# Minibinder designs against a Microvirga guangxiensis restriction endonuclease

Target sequence (possibly a single domain of the enzyme): MIVHSPTQRDRGAIVQVKHRSSGKLGRVSEREVIDVLRARERYPIKNPFMVLVTTGSVEPSGHAIARVHEITVVDYSTLGRVGDVIRSELYEGMNA

Starting binder: GLPTIYFELDPEYSPTGGPPLPEELNPNIVREADPDDPSAEITTIRLRDPDDGETLELIIRESETEIRVYLRPADAPEPRLISSATF

Backbone model:
Amino acid sequence: MIVHSPTQRDRGAIVQVKHRSSGKLGRVSEREVIDVLRARERYPIKNPFMVLVTTGSVEPSGHAIARVHEITVVDYSTLGRVGDVIRSELYEGMNA
Amino acid sequence: GLPTIYFELDPEYSPTGGPPLPEELNPNIVREADPDDPSAEITTIRLRDPDDGETLELIIRESETEIRVYLRPADAPEPRLISSATF
Repeated sequence: MIVHSPTQRDRGAIVQVKHRSSGKLGRVSEREVIDVLRARERYPIKNPFMVLVTTGSVEPSGHAIARVHEITVVDYSTLGRVGDVIRSELYEGMNA
Repeated sequence: GLPTIYFELDPEYSPTGGPPLPEELNPNIVREADPDDPSAEITTIRLRDPDDGETLELIIRESETEIRVYLRPADAPEPRLISSATF
């Protein structure tokens, strides 16, 4: 009987972390971004927030894929925002 | 209560070459209480560049009021705070 809002995300996030010692020059490919999507099948969260954190750079085509699939990307240049990103993703469904 | 965050390393950290190990099974992900504040939890994630083997620790401290994120390169004696947010 009870109908929830259209946003029905579980309260949770999956954060995949990829290290590239070369920083800006260490690439994360489109394929590696697509592989992040497979994490949704490994955890007991129905509609998790998906985050990719890397110390390298995501290729432009990887950013495009991330946007299509609602994967939030934090890369070498935005690492200072990772705390805000994690907090923001976790609260978004509760406030909608 | 706070939402659940699962951390996952990419496939190149899997000792068997299979899919990424979940946090509960991955020895490179350690979660423990902060000894100076038992209400806070520290997650330490050991990362490795698959190309050159260089390592880095990503350290996340979560409490009811804040999150802090640190990096510690292999040769650094102390972690460096890189991000924080309050709730």

All structures and outcomes here come from computational prediction, and none was measured in an assay.

## 1. P22I

When P22I was applied, predicted binding persisted essentially unchanged. The binder's loop residue Pro22 had only grazed target Tyr43, whereas isoleucine packed against both Tyr43 and Arg42. Binder Pro50 also came to rest on target Arg20. The added packing brought no evident benefit, and the starting design remained the baseline.

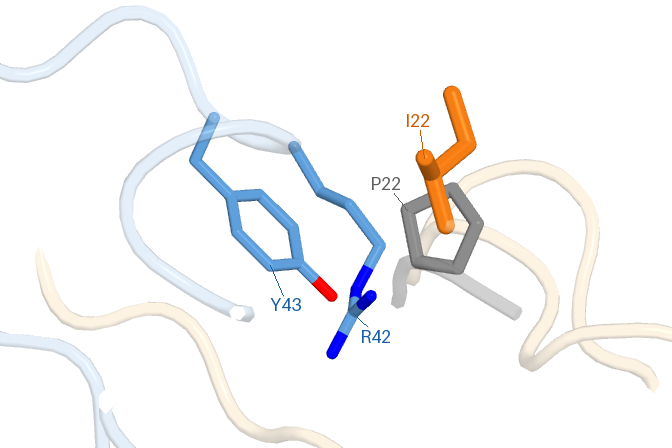
P22I beside target Arg42 and Tyr43, with the old side chain in gray, the new one in orange and target residues in blue. Each close-up shows one of several predicted models, with close polar atoms joined by dashes; the text goes by what most predictions agree on, which may be fewer bonds.

## 2. T4K/E23D

Predicted binding to the target after T4K/E23D: improved. In the binder's N-terminal loop, Thr4 had made backbone hydrogen bonds with target Arg11 and Ala13, and lysine kept only the Ala13 pairing. At loop position 23, glutamate had hardly reached target Tyr43, while aspartate packed against it and hydrogen-bonded to it through the binder's backbone. That closer fit may have helped, but neither substitution could be credited separately. Both entered the baseline.

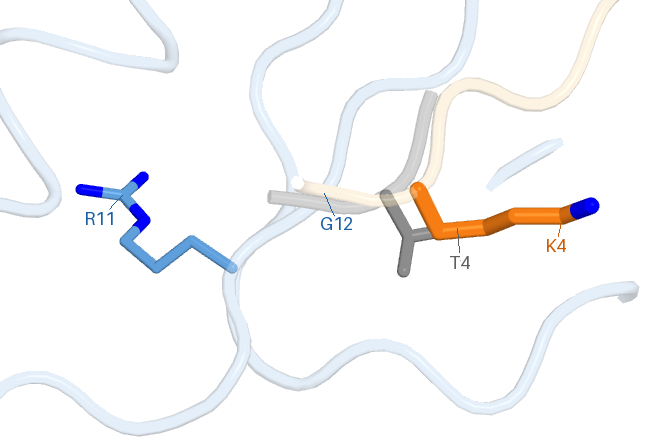
T4K with target Arg11 and Gly12.

## 3. I67S/F87A

Where I67S/F87A was made, the binder's predicted affinity slipped. Ile67, on the binder's fifth strand, had packed against Gly83 and Ile86 of a target helix, and serine only brushed that helix. The binder's terminal Phe87 had lain against target Arg87 and Tyr91, where alanine held no lasting contact. Packing shifted elsewhere, with binder Ile5 and Phe7 reaching target Ile86 and binder Leu58 leaving target Val17. Removing so much nonpolar surface probably left the helix poorly covered. The baseline stayed.

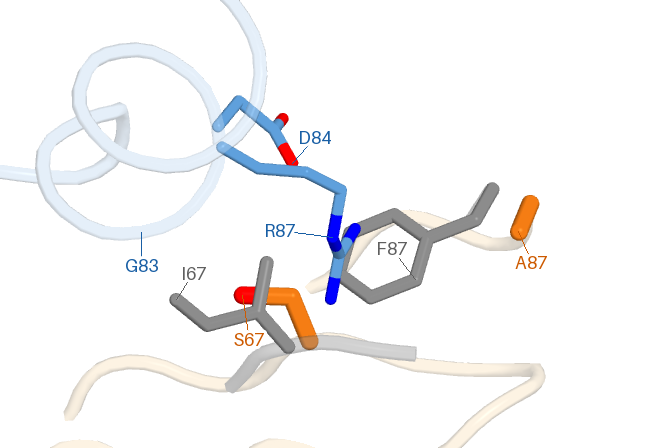
I67S/F87A near target Gly83, Asp84 and Arg87, with the old binder laid onto the new pose.

## 4. Y6M/F87Y

With Y6M/F87Y, the modelled hold on the target weakened. Tyr6, on the binder's first strand, had paired through its backbone with target Ala13 and Val15 and packed against Tyr43 and Ile45. Methionine retained only the Tyr43 contact. Binder Tyr87 preserved the packing on target Arg87 and Tyr91, and its backbone gained a hydrogen bond to that arginine. Position 6 was therefore the likelier source of the loss, perhaps because a flexible chain anchors the strand less well than a ring. Neither substitution was kept.

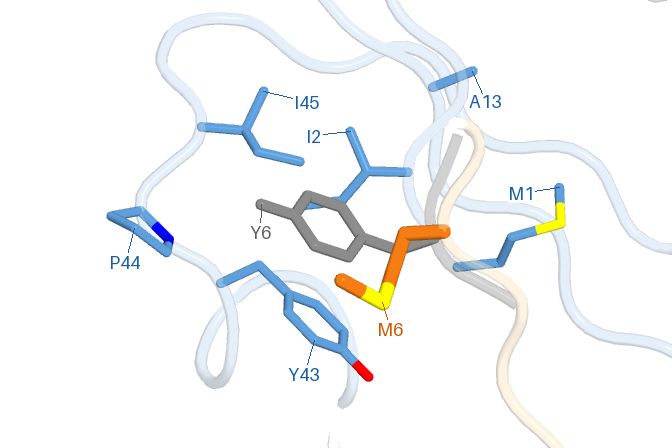
Y6M among target Met1, Ile2, Ala13, Tyr43, Pro44 and Ile45.

## 5. R48D/I82L

Computed binding after R48D/I82L: sharply reduced. Binder Arg48, on the third strand, had made only glancing contact with target His19, and Ile82, on the sixth, with Leu79 and Gly80. The variant docked in a different pose, with Asp48 skimming target Leu79, Gly80 and Gly83, and Leu82 making no steady contact. Such marginal contacts did not explain so large a drop. The baseline was retained.

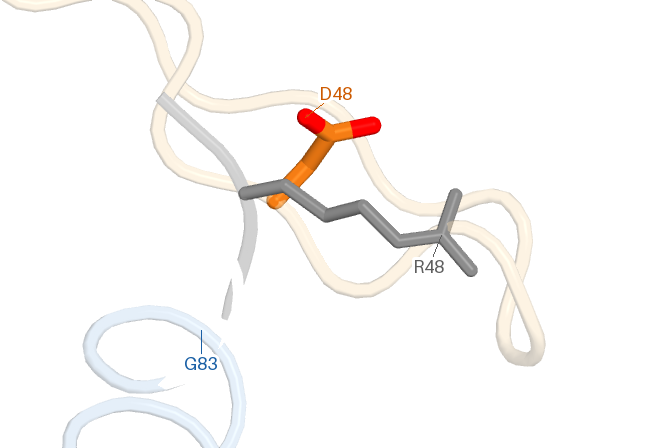
R48D near target Gly83, with the old binder laid onto the new pose.

## 6. F7L/P22I

Where F7L/P22I was introduced, expected affinity fell. Leucine at position 7, on the binder's first strand, packed on target Val15 as phenylalanine had, and Ile22 packed on target Tyr43. Binder Asp10 gained backbone pairing with target Val17, but Ile5 lost its contact with target Val15 and Asp23 left Tyr43. Since P22I alone had been neutral in the starting design, F7L was the more probable cause; the larger ring may help seat the strand. The pair was dropped.

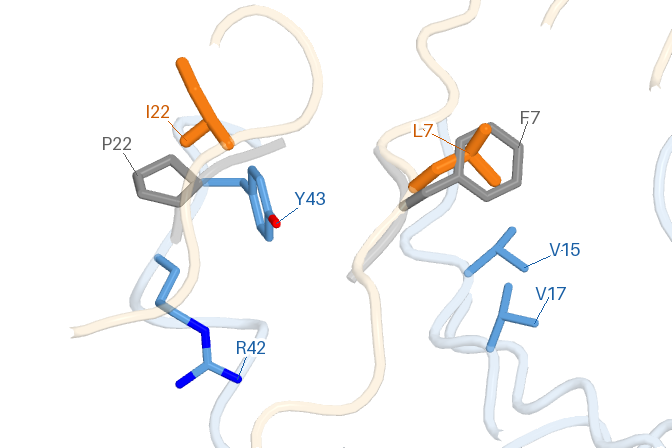
F7L/P22I with target Val15, Val17, Arg42 and Tyr43.

## 7. D10F/D23V

When D10F/D23V was applied, predicted binding weakened. Asp10, in the loop after the binder's first strand, had formed salt bridges with target Lys18 and Arg20, whereas phenylalanine merely packed on Lys18. Val23 gave up the hold that Asp23 had on target Tyr43, and binder Glu8 lost its backbone pairing with target Val17. Both loop sites appeared to suit acidic residues better than hydrophobic ones, although their effects were not separated. The baseline did not change.

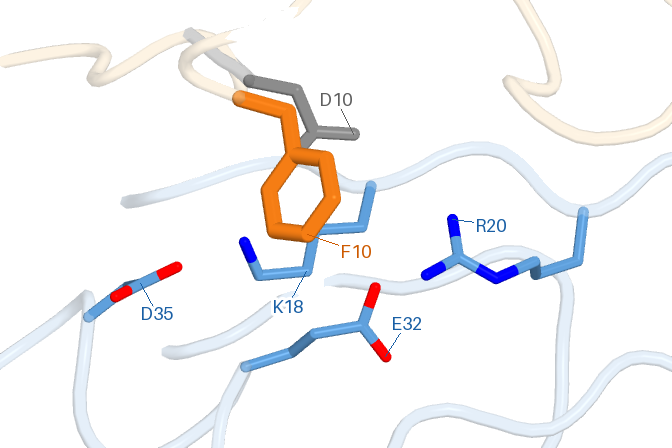
D10F with target Lys18, Arg20, Glu32 and Asp35.

## 8. I67N/F87W

Modelled binding after I67N/F87W: greatly reduced. Binder Asn67 hydrogen-bonded to the backbone of target Gly83, in place of isoleucine's packing on Gly83 and Ile86. Binder Trp87 still lay on target Arg87 but missed Tyr91, and Asp23 again left target Tyr43. As with serine in design 3, a polar residue at 67 seemed a poor match for this nonpolar patch, though position 87 had changed in both designs. Neither substitution was carried forward.

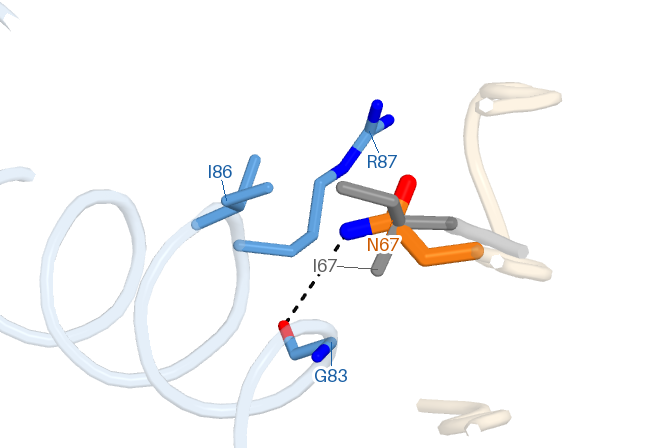
I67N facing target Gly83, Ile86 and Arg87.

## 9. L47Y

Where L47Y was made, predicted affinity fell steeply. Leu47, on the binder's third strand, had packed against target Val17 and His19. The tyrosine variant could not be placed on the target with confidence, so its contacts were unknown. A plausible reading is that the site fitted a compact aliphatic side chain and lacked room for a phenol ring. Leucine stayed in the baseline.

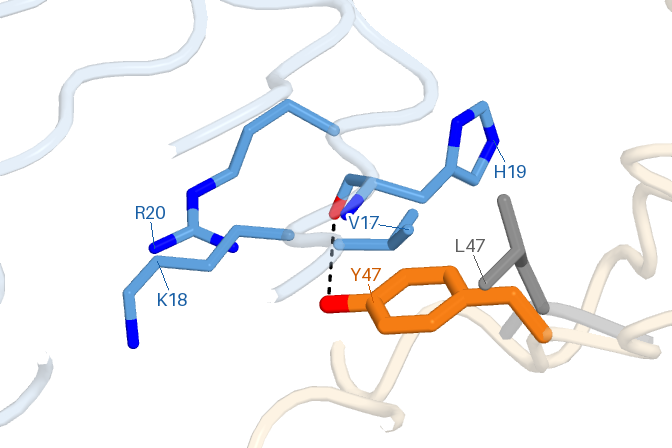
L47Y with target Val17, Lys18, His19 and Arg20.

## 10. E8D

With E8D, the computed interaction strengthened. Glu8, on the binder's first strand, had paired with the backbone of target Val15 and Val17, packed on Gln16, Ala39 and Tyr43, and formed a salt bridge with Arg42. Aspartate preserved all of this and added hydrogen bonds to Gln16 and Tyr43, which glutamate had made in the starting design but not in the baseline.

Nearby, binder Asp10 lost its salt bridge to target Arg20 and gained a hydrogen bond to Gln16, while binder Phe7 and Pro22 engaged target Tyr43. The shorter side chain probably held the same charge more snugly among these polar partners. E8D joined the baseline.

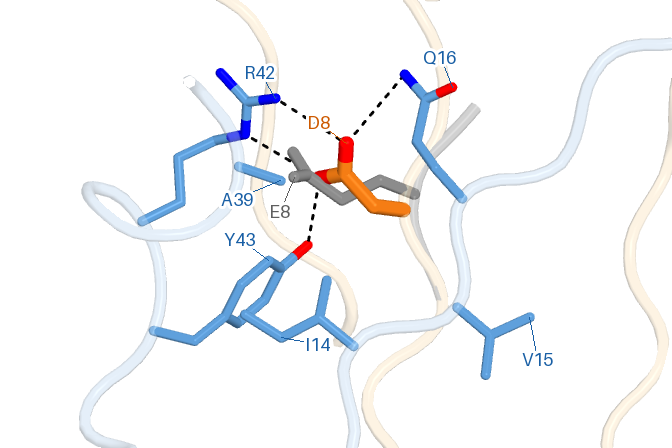
E8D surrounded by target Ile14, Val15, Gln16, Ala39, Arg42 and Tyr43.

## 11. D49L

Predicted binding after D49L: much reduced. Asp49, on the binder's third strand, had packed against target Arg20 and Ser21 and hydrogen-bonded to both the backbone and side chain of Ser21. No reliable pose emerged for the variant. Leucine has a similar branched shape but cannot accept those hydrogen bonds, so the carboxylate was probably what this target loop required. Asp49 was retained.

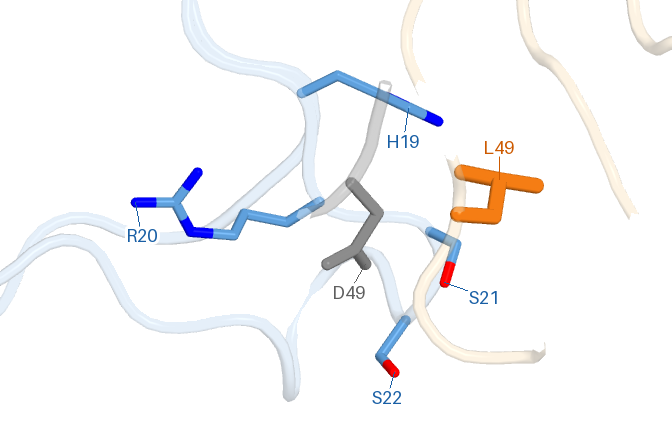
D49L near target His19, Arg20, Ser21 and Ser22, with the variant laid onto the earlier design's pose.

## 12. P50E

Where P50E was introduced, modelled affinity declined. The binder's Pro50 had packed on target Arg20. Glutamate might have paired with that arginine, yet it made no stable contact with the target. Proline likely contributed both a packing surface and rigidity to the loop beside Asp49, and it stayed in the baseline.

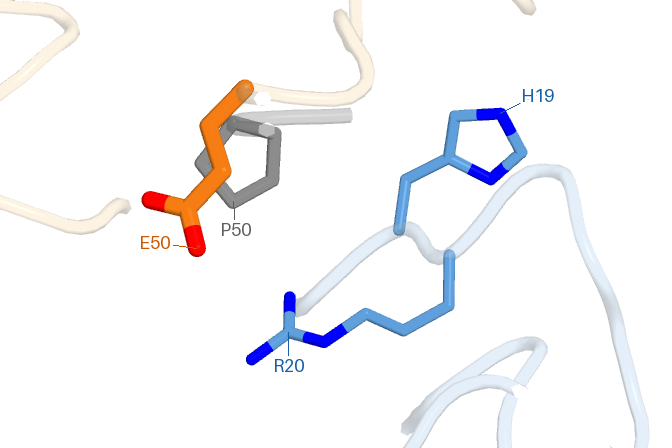
P50E beside target His19 and Arg20.

## 13. D8W/I67N

When D8W/I67N was applied, predicted binding weakened drastically, and the model found no dependable placement for the binder. Tryptophan removed the charge with which binder Asp8 had met target Arg42 and put a bulky ring at a close-fitting site by Gln16 and Tyr43. Asn67 again replaced the isoleucine that had covered target Gly83 and Ile86. Either could have been responsible, since I67N had also featured in the large loss of design 8. Both were discarded.

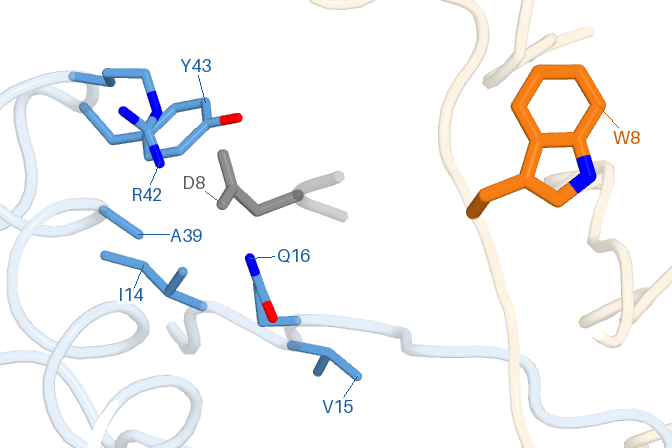
D8W among target Ile14, Val15, Gln16, Ala39, Arg42 and Tyr43, with the variant laid onto the earlier design's pose.

## 14. D23E

Expected binding after D23E: about the same. Restored to this binder loop, glutamate packed on target Tyr43 and made the same backbone hydrogen bond as aspartate. Either acid thus served in this background, which hinted that the gain in design 2 owed less to E23D than its contacts had suggested. The baseline kept Asp23.

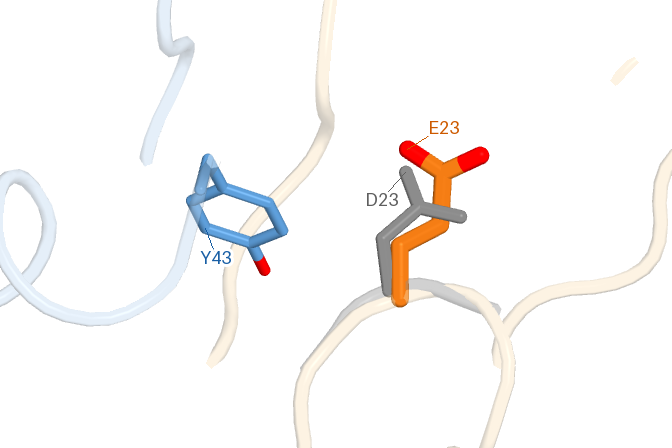
D23E next to target Tyr43.

## 15. Y6L/D49H

Where Y6L/D49H was made, computed affinity dropped a long way, and the binder's position became uncertain. Leucine replaced the ring that binder Tyr6 had rested on target Tyr43, Pro44 and Ile45. Histidine replaced the carboxylate that binder Asp49 had offered to target Ser21. The result agreed with designs 4 and 11 in suggesting that both original side chains mattered, without showing which mattered more. The baseline stood.

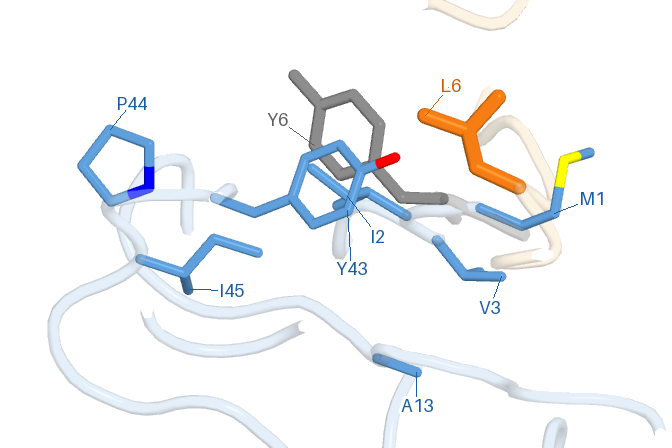
Y6L with target Met1, Ile2, Val3, Ala13, Tyr43, Pro44 and Ile45.

## 16. P20D/E54D

With P20D/E54D, the predicted hold on the target strengthened. The binder's loop residue Pro20 had simply packed on target Arg42, whereas aspartate formed a salt bridge and a backbone hydrogen bond with it. On the binder's fourth strand, Asp54 still packed on target Ser21 but hydrogen-bonded to His19, where Glu54 had bonded to Ser21. Binder Phe7 lost its backbone hydrogen bond to target Tyr43. The new charge pair was a plausible source of the gain, though neither substitution was tested alone. Both were adopted.

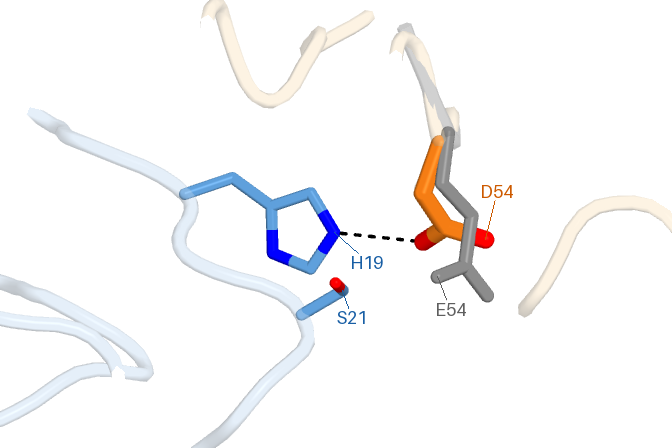
E54D with target His19 and Ser21.

## Final design and target preferences

Design 16 was the best overall, carrying T4K/E8D/P20D/E23D/E54D. It was predicted to bind far better than the starting design, with a confidently modelled interface.

Final binder: GLPKIYFDLDPEYSPTGGPDLPDELNPNIVREADPDDPSAEITTIRLRDPDDGDTLELIIRESETEIRVYLRPADAPEPRLISSATF

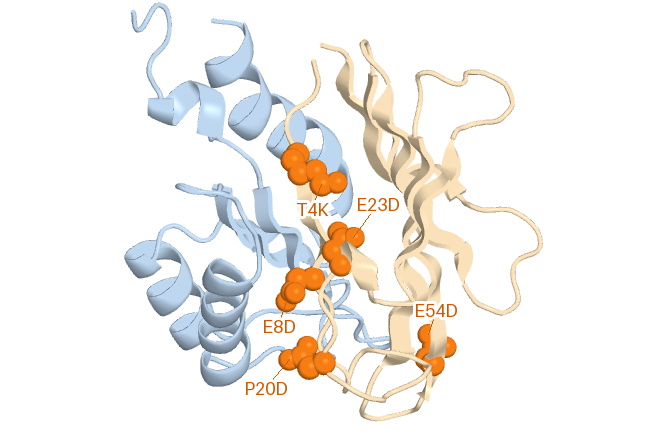
The whole final complex, with the target in pale blue, the binder in pale orange and side chains that differ from the start as orange spheres.

The predictions favored a binder whose residues 4 to 8 paired backbone to backbone with the target strand from Ala13 to Val17. Aromatic rings appeared to suit this stretch, with binder Tyr6 on target Tyr43, Pro44 and Ile45, and binder Phe7 on target Val15.

Acidic side chains were favored at the polar sites. The clearest cases were binder Asp8, by target Gln16, Arg42 and Tyr43, and binder Asp49, at the target loop from His19 to Ser21. Evidence from paired substitutions also supported binder Asp10 at target Lys18, Asp20 at Arg42 and Asp54 at His19. Binder position 23 accepted either acid, and position 22 either proline or isoleucine.

The remaining sites favored well-fitted nonpolar residues: binder Leu47 on target Val17 and His19, Pro50 on Arg20, and probably Ile67 and Phe87 along the target helix from Gly83 to Tyr91. The predictions argued against a bulky ring at 47, loss of the carboxylate at 49 and glutamate at 50. Less directly, they disfavored polar residues at 67, loss of the rings at 6 and 7, hydrophobic replacements at 8, 10 and 23, and the pose-changing pair R48D/I82L.